The starting design is a nanobody modelled against the ribonuclease P protein component from the Terrabacteria group. All structures and binding effects here are computed, not measured.

Target sequence: MLPAQVRPLSSAAAFRLAYREGRRLTGDVAVLYARPNGLPVTRFGISVRRSAGGAVRRNRVRRRVREAIRLEQDRVAGGFDVVLVPRLPAADARFTALREAVRDLLMQAGVVRGAGEGF

Starting design: EVQLVESGGGVVQPGGSLRLSCAASGFTISGHLMYWYRQAAGIERELIATITRDGALWYVDSVKGRFTISRDNSENTMYLQMNSLRAEDTGLYYCARLYQGRPPEIYWGQGTLVTVSS

Predicted complex (target, then binder):
């Protein structure tokens, strides 16, 4: 297992900075914000809006997005604050489609390392 | 050997301008996340500007509209054009590279001093 270069984003200020200053990329199941953070590590936040449903549904979406991030973390480049905002279809999407959508957004944002990176 | 060498610092009056250079060797700057930081006496280093591999630019709010980051890939050199300088901009200015190793690491230059005083 490779050393973790991915951490949770927990600061309200860091979320606000990502929204204000980050590149905004819209996919079918989520919106992604990404900004350079000046750190060696990338930090992920998940923001599930109240319009996504009740607490049970929102927690399920959060868990599914968190798992998609975990499974993609080995390809994630360091140096970014990233916020994922799931859209309504995320709760009902097949997990493989959700994971693929997350991967595609990370690629578009330039938050993905190349094959064999680590030199 | 990877090296980053800053130059162009000096003493300037408020409202003045300076252009800093960061000459890179041992790697190609266009392939990497590159940064400008600054450090005033007794304060932690502050990230002030970033240029990404694809050329996207980012600035901290305190320098937006006054500072411009750029690079010249043919000279393997990154620049920081600093206009409308203020006393608060005084400090050591560093360029830096994020190396996407396992783990990722930041490599720093030596710094160049900028003094803004009347």
């Amino acid at each position: 297992m490779l050393p973790a270069q991915v951490r949770p984003l927990s600061s309200a200020a860091a979320f606000r900075l990502a929204y204000r200053e980050g590149r905004r990329l819209t996919g079918d199941v989520a919106v992604l914000y990404a900004r350079p953070n000046g750190l060696p590590v990338t930090r992920f936040g998940i923001s599930v809006r109240r319009s996504a449903g009740g607490a049970v549904r929102r927690n399920r979406v959060r868990r599914r997005v968190r798992e998609a991030i975990r499974l993609e973390q080995d390809r994630v480049a360091g140096g970014f604050d990233v916020v994922l905002v799931p859209r309504l279809p995320a709760a009902d999407a097949r997990f493989t489609a959700l994971r693929e959508a997350v991967r595609d957004l990370l690629m578009q944002a330039g938050v993905v390392r190349g094959a064999g990176e680590g030199f | 050997e990877v090296q980053l060498v800053e130059s162009g610092g000096g003493v300037v009056q408020p409202g003045g301008s300076l252009r800093l250079s960061c000459a890179a060797s041992g790697f190609t700057i266009s392939g990497h996340l590159m940064y400008w930081y600054r450090q005033a006496a007794g304060i932690e280093r502050e990230l002030i500007a970033t240029i990404t591999r694809d050329g996207a630019l980012w600035y901290v709010d305190s320098v937006k509209g006054r500072f411009t980051i750029s690079r010249d890939n043919s000279e393997n050199t990154m620049y920081l054009q600093m206009n409308s300088l203020r006393a608060e901009d005084t400090g050591l200015y560093y360029c830096a590279r994020l190396y996407q190793g396992r783990p990722p690491e930041i490599y720093w230059g030596q710094g160049t001093l900028v003094t803004v005083s009347s």

Numbering runs sequentially along each chain, not by an antibody scheme. The binder's CDR2 covers target P36 with T50 and W58, while L33 in CDR1 meets target F80. CDR3 lies across the target loops carrying P40, G78 and R113. Binder D54 and D61 form salt bridges with target R23 and R20, respectively.

## T50I/R102D/P104I

Binder T50 touches target P36, R102 sits near target R113, and P104 meets target Q5 and P40. What does T50I/R102D/P104I do?

Prediction: A large loss, with no reliable pose. Aspartate should relieve charge repulsion, but the individual effects cannot be separated.

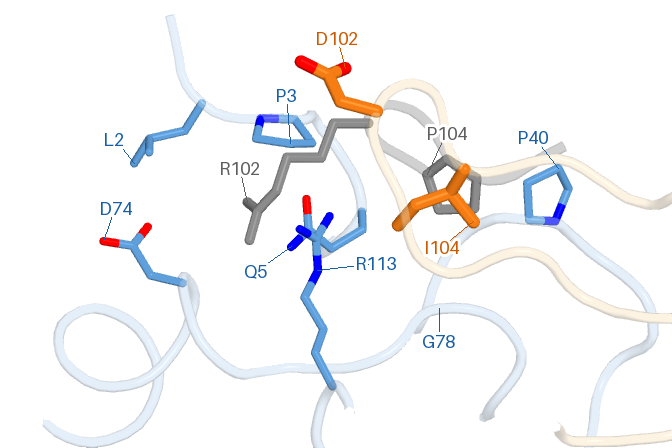
P104I and R102D near Q5, P40 and R113, with old side chains gray, new ones orange and target residues blue. Throughout, dashed lines are the polar contacts of just the one model drawn; the text follows the consensus of the predictions, so the two can differ.

## Y35Q

Y35 in CDR1 rests against target G38. How does Y35Q fare?

Prediction: Affinity is expected to fall. Glutamine only grazes target P36. Binder Y37 and L47 gain packing, but Y37 and Q100 lose hydrogen bonds to target G38 and R113, which may matter more.

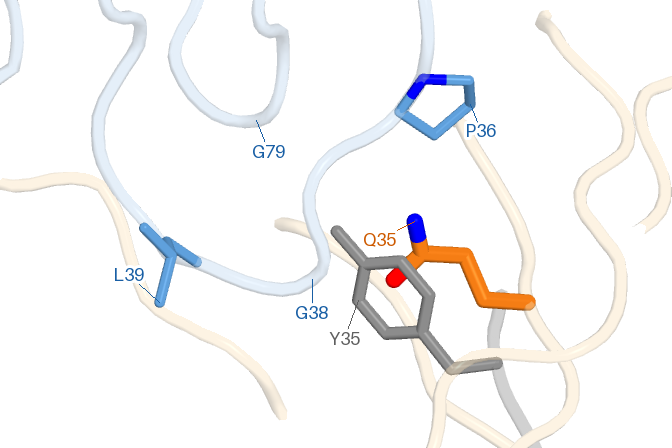
Y35Q beside target P36 and G38.

## T52L

T52 in CDR2 has no consistent partner. What follows from T52L?

Prediction: A gain, making this candidate the current lead. Leucine lies against target R23, and framework Y37 and L47 add contacts along target P36 to G38. The longer nonpolar side chain probably reaches surface that threonine cannot.

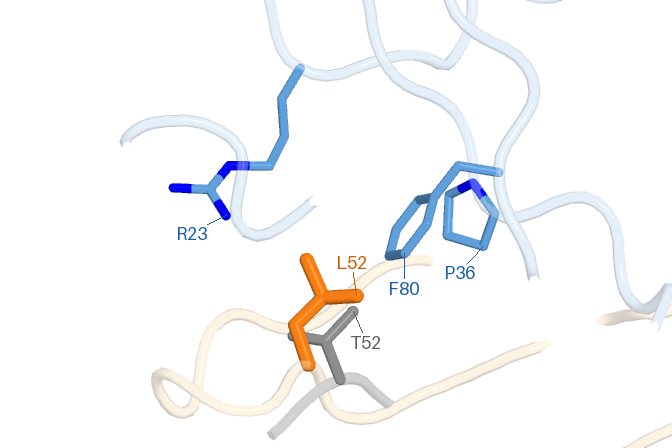
T52L with target R23, P36 and F80.

## R97G

R97 in CDR3 makes no lasting target contact. Does R97G matter?

Prediction: It is deleterious in the model. Glycine makes no contact either, and small shifts around target G38 do not explain the loss.

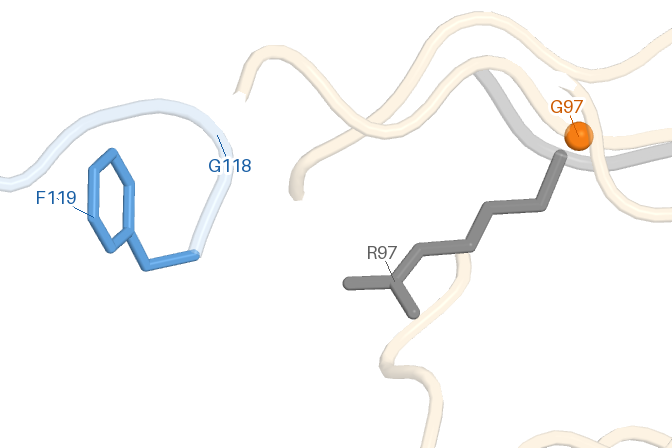
R97G near target G118 and F119.

## D54K/Y99W/I106L

Binder D54 pairs with target R23. In CDR3, Y99 now lacks a partner and I106 covers target L39 and P40. What about D54K/Y99W/I106L?

Prediction: Modelled affinity falls. The salt bridge disappears, W99 brushes target F119, and L106 keeps only P40. Placing lysine near arginine is one plausible cause.

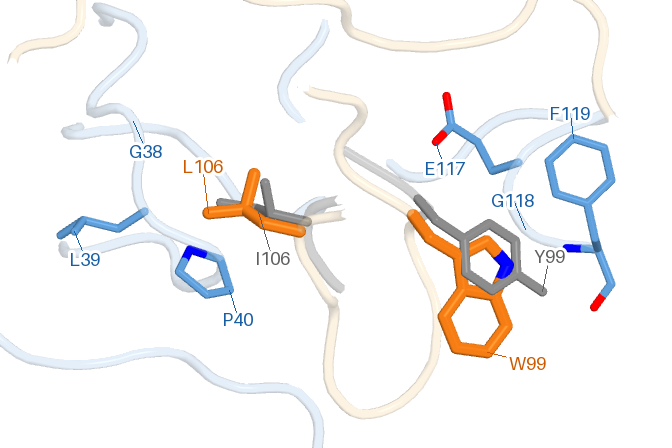
I106L and Y99W with target L39, P40 and F119.

## R53L/L98I

R53 in CDR2 bonds to target E117 and the V112 backbone, while L98 in CDR3 touches target P40. How does R53L/L98I compare?

Prediction: Neutral, so the current lead stays. I98 keeps P40 and L53 finds target F80, suggesting that new packing offsets the lost polar contacts.

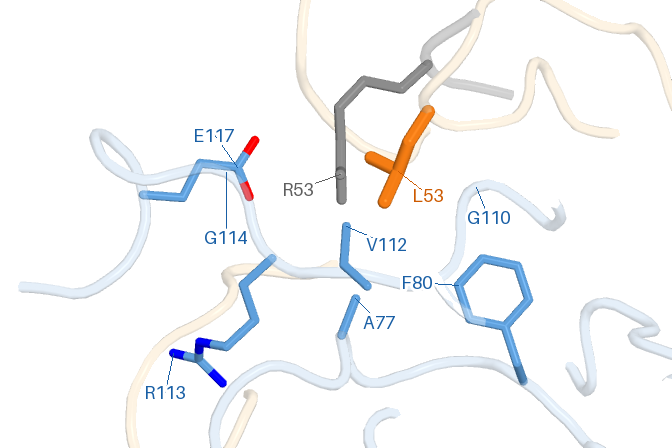
R53L among target F80, V112 and E117.

## L98Y

Binder L98 sits against target P40. What happens with L98Y?

Prediction: A large loss, and no dependable pose emerges. Tyrosine is probably too bulky for a space that accepts leucine or isoleucine.

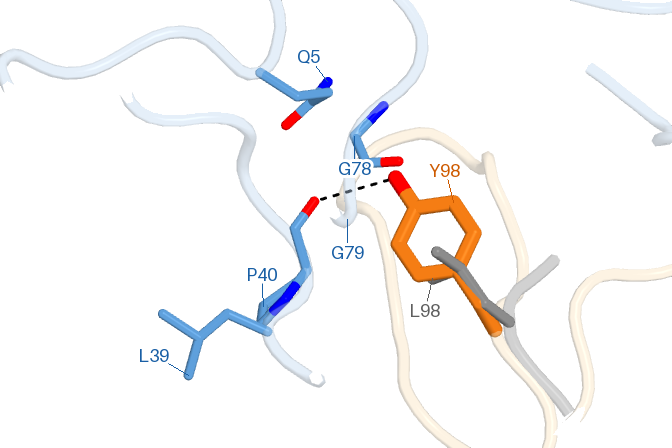
L98Y beside target P40 and G78.

## G31N/L98W

G31 in CDR1 has no regular partner, whereas L98 meets target P40. What does G31N/L98W bring?

Prediction: The pair is expected to be very harmful, leaving the pose uncertain. Crowding by another aromatic at 98 is plausible, though G31N may contribute.

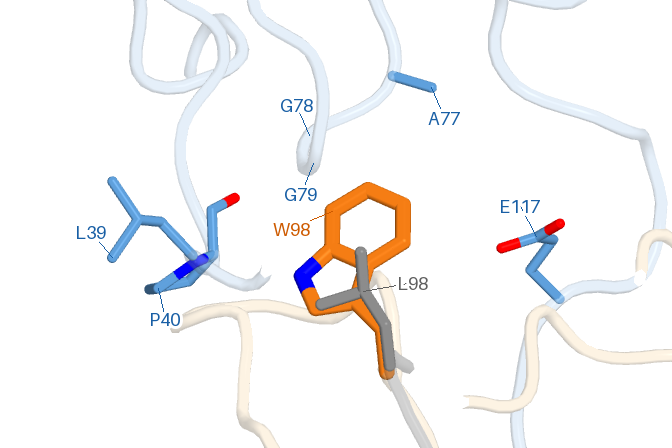
L98W laid onto the earlier design's pose, near target P40 and G78.

## R53E/L98D/Y107P

Binder R53 engages target V112 and E117, L98 touches target P40, and Y107 in CDR3 has no partner. What of R53E/L98D/Y107P?

Prediction: Computed affinity falls steeply, without a trustworthy pose. Repulsion from E117, a buried charge or a proline-distorted backbone could each be responsible.

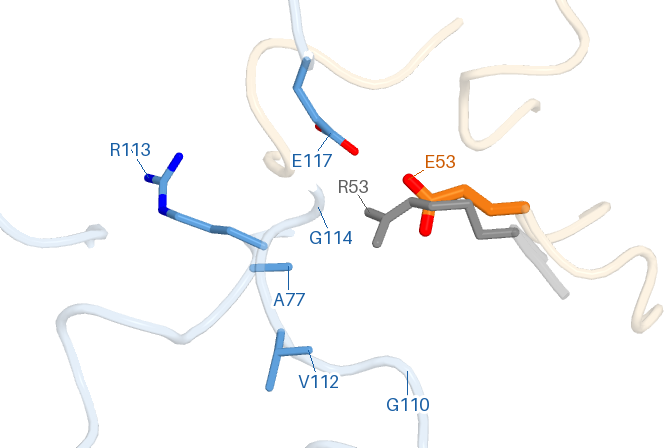
R53E laid onto the earlier design's pose, near target V112 and E117.

## G31R/W58F/R102P

Binder G31 is unengaged, W58 touches target E21, R35 and P36, and R102 leans on target R113. How does G31R/W58F/R102P do?

Prediction: Harmless, but not carried forward. F58 gives up a hydrogen bond to the E21 backbone and covers target G22, R23 and P36, perhaps an even trade. R31 stays free, and P102 skims R113.

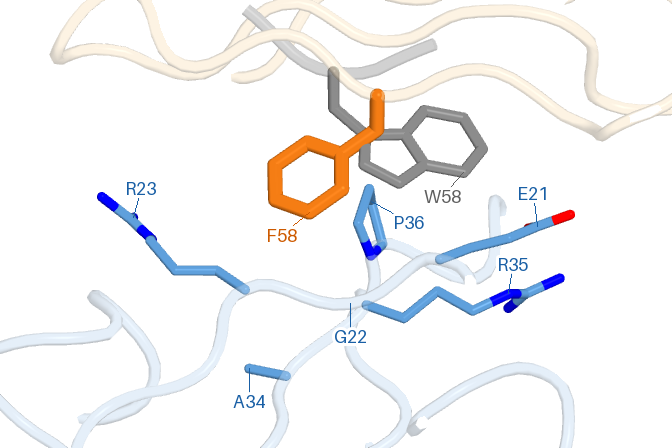
W58F with target E21, G22, R23 and P36.

## L33N/Q100Y/R102Q

Binder L33 contacts target F80, Q100 in CDR3 hydrogen-bonds to target G78 and R113, and R102 also meets R113. What results from L33N/Q100Y/R102Q?

Prediction: A large loss, with no convincing placement. Removing both leucine's nonpolar surface and glutamine's amide may be the cause.

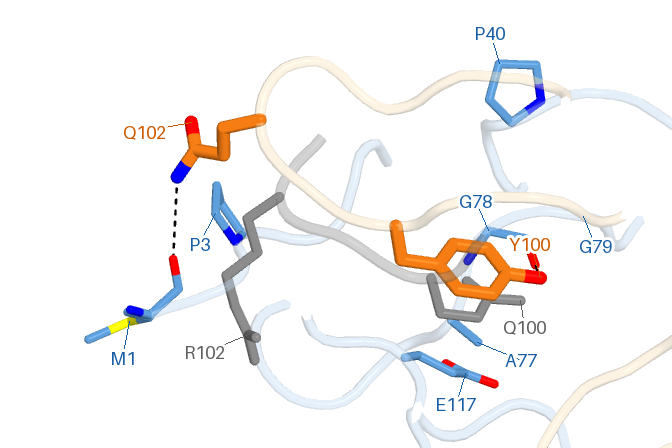
Q100Y and R102Q near target A77 and G78.

## G101D

The backbone of G101 in CDR3 hydrogen-bonds to target R113. What does G101D change?

Prediction: It is expected to reduce affinity. That bond and binder R102's packing on R113 vanish, and aspartate only brushes target G118 and F119. The turn may need glycine's flexibility.

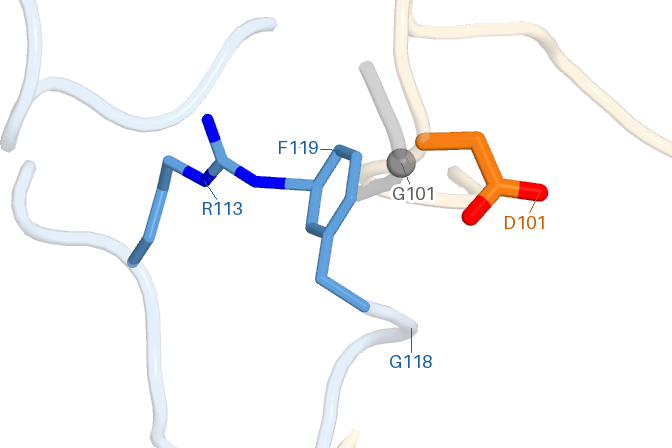
G101D with target R113, G118 and F119.

## W58E

Binder W58 spans target E21, R35 and P36. What is the effect of W58E?

Prediction: Strongly deleterious. The binder adopts a different pose, with E58 pairing with target R57. The original site apparently favors a ring over a negative charge beside E21.

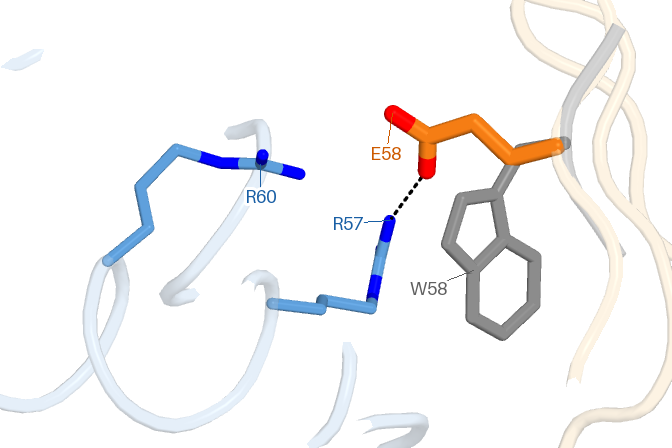
W58E near target R57 and R60, with the old binder laid onto the new pose.

## Q100Y/G101Y

Binder Q100 bonds to the target G78 backbone, and both it and G101 bond to target R113. How does Q100Y/G101Y perform?

Prediction: Modelled affinity drops sharply. Y100 lies against target A77 and G78, and Y101 hardly reaches target G118. The hydrogen bonds are gone, and aromatic bulk seems a poor replacement.

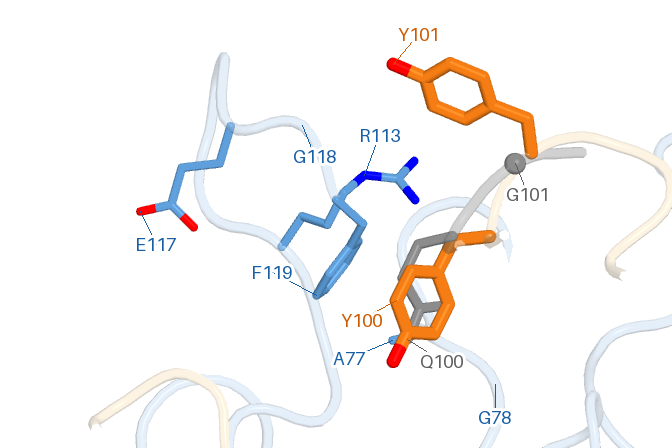
Q100Y and G101Y around target A77, G78 and R113.

## H32N/Y35S/W58F

In CDR1, H32 lacks a partner and Y35 now grazes target G79, while W58 in CDR2 covers target E21, R35 and P36. What about H32N/Y35S/W58F?

Prediction: Beneficial, and this candidate becomes the current lead. F58 spans target G22, R23, R35 and P36, N32 skims target G116, and S35 is free. Binder Q100 and G101 lose their bonds to target R113, so the contacts do not readily explain the gain. W58F also appears in an earlier neutral candidate and cannot take sole credit.

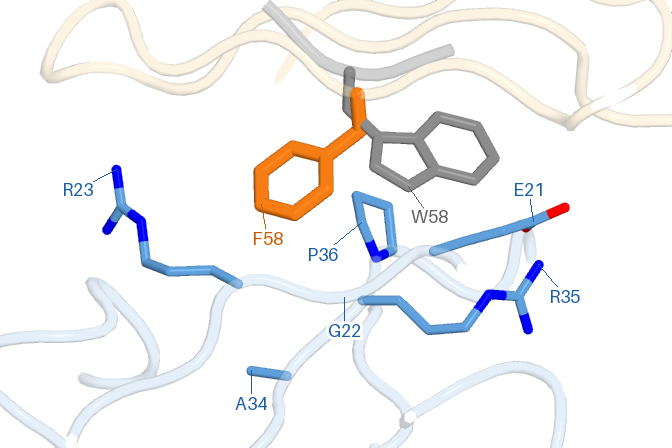
W58F beside target G22, R23, R35 and P36.

## R53P/R97Q

Binder R53 now only brushes target R113 to G116, and R97 just reaches target G118. What comes of R53P/R97Q?

Prediction: Computed affinity rises, and both substitutions join the current lead. P53 rests on target A115, Q97 is free, and binder Q100 and G101 regain their bonds to target R113. A stiffer CDR2 or less positive charge near R113 may help.

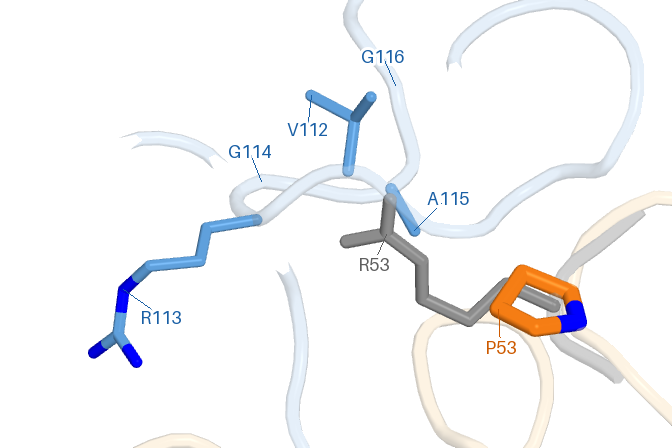
R53P near target R113 and A115.

## G31K/T50N/P103A

Binder T50 touches target P36, while G31 and CDR3's P103 have no stable partners. How does G31K/T50N/P103A compare?

Prediction: A loss, although K31 adds contacts with target G116 and E117 and N50 keeps P36. Binder L47 and I106 lose their packing on target P36 and P40, which may outweigh the additions.

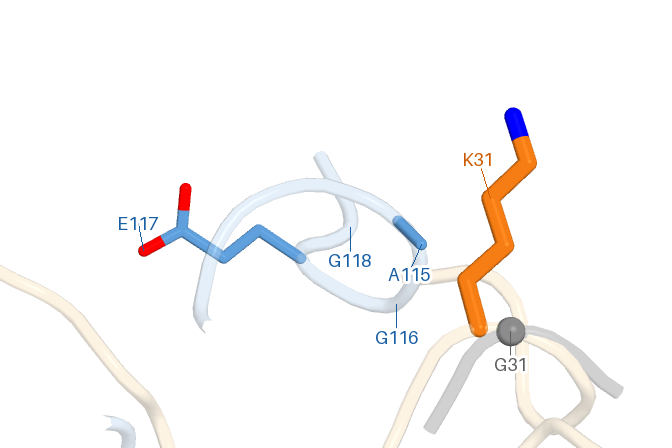
G31K with target G116 and E117.

## A56S/Q100N/R102P

A56 in CDR2 grazes target R23, Q100 engages target A77, G78 and R113, and R102 adjoins R113. What does A56S/Q100N/R102P do?

Prediction: It is expected to reduce affinity greatly. S56 hydrogen-bonds to R23 and N100 keeps A77 and G78, but binder positions 100 and 101 lose their backbone bonds to R113. The shorter amide or the proline may reshape the turn.

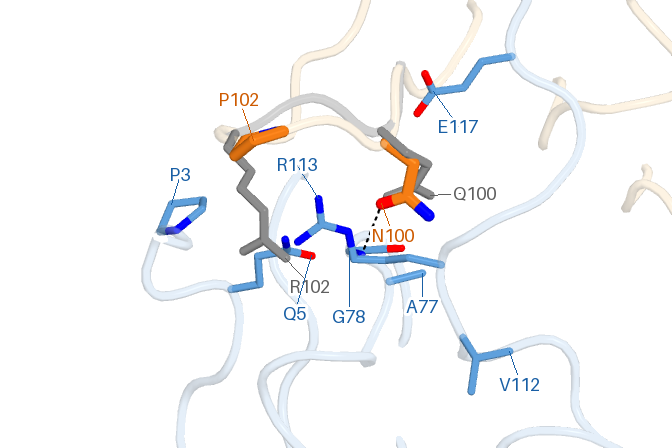
Q100N and R102P near target A77, G78 and R113.

## L98N/R102N

Binder L98 lies between target P40 and G78, and R102 against target R113. What follows from L98N/R102N?

Prediction: Harmful. N98 bonds to the target L39 backbone, N102 is free, and binder G101 loses its bond to R113. The new polar contact probably cannot replace the lost packing.

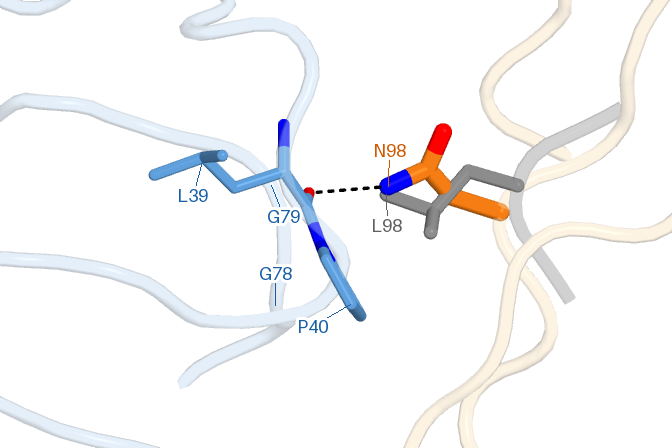
L98N with target L39, P40 and G78.

## What does this target want from a binder?

The best design carries H32N/Y35S/T52L/R53P/W58F/R97Q, a large predicted gain over the start, with a confidently modelled interface.

Final design: EVQLVESGGGVVQPGGSLRLSCAASGFTISGNLMSWYRQAAGIERELIATILPDGALFYVDSVKGRFTISRDNSENTMYLQMNSLRAEDTGLYYCAQLYQGRPPEIYWGQGTLVTVSS

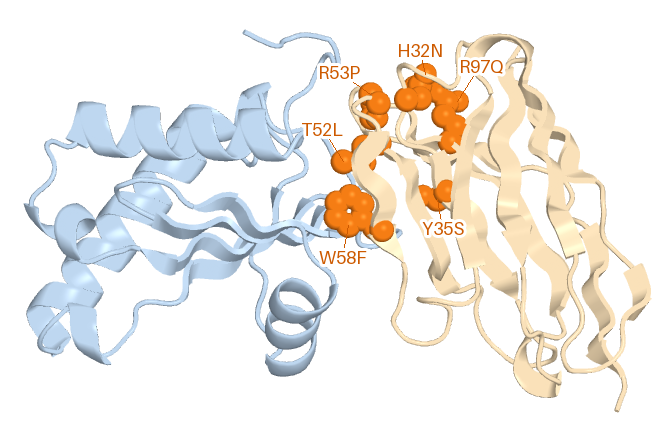
The final complex, with the target pale blue, the binder pale orange and side chains that differ from the start as orange spheres.

The predictions favor nonpolar cover for target P36, P40 and F80. Binder L47, T50 and an aromatic ring at 58 surround P36, while L33 and L52 meet F80. P40 takes binder P104, I106 and a medium aliphatic side chain at 98.

They also favor keeping binder Q100 and G101 for hydrogen bonds at target G78 and R113, Y37 for the target G38 backbone, and acidic D54 and D61 opposite target R23 and R20. Binder P53 adds contact with target A115.

Candidates with aromatic or polar residues at 98, glutamate at 58, lysine at 54, or replacements at 100 or 101 all show predicted losses, though often alongside other substitutions. New contacts at the edge are not expected to make up for disturbing this core.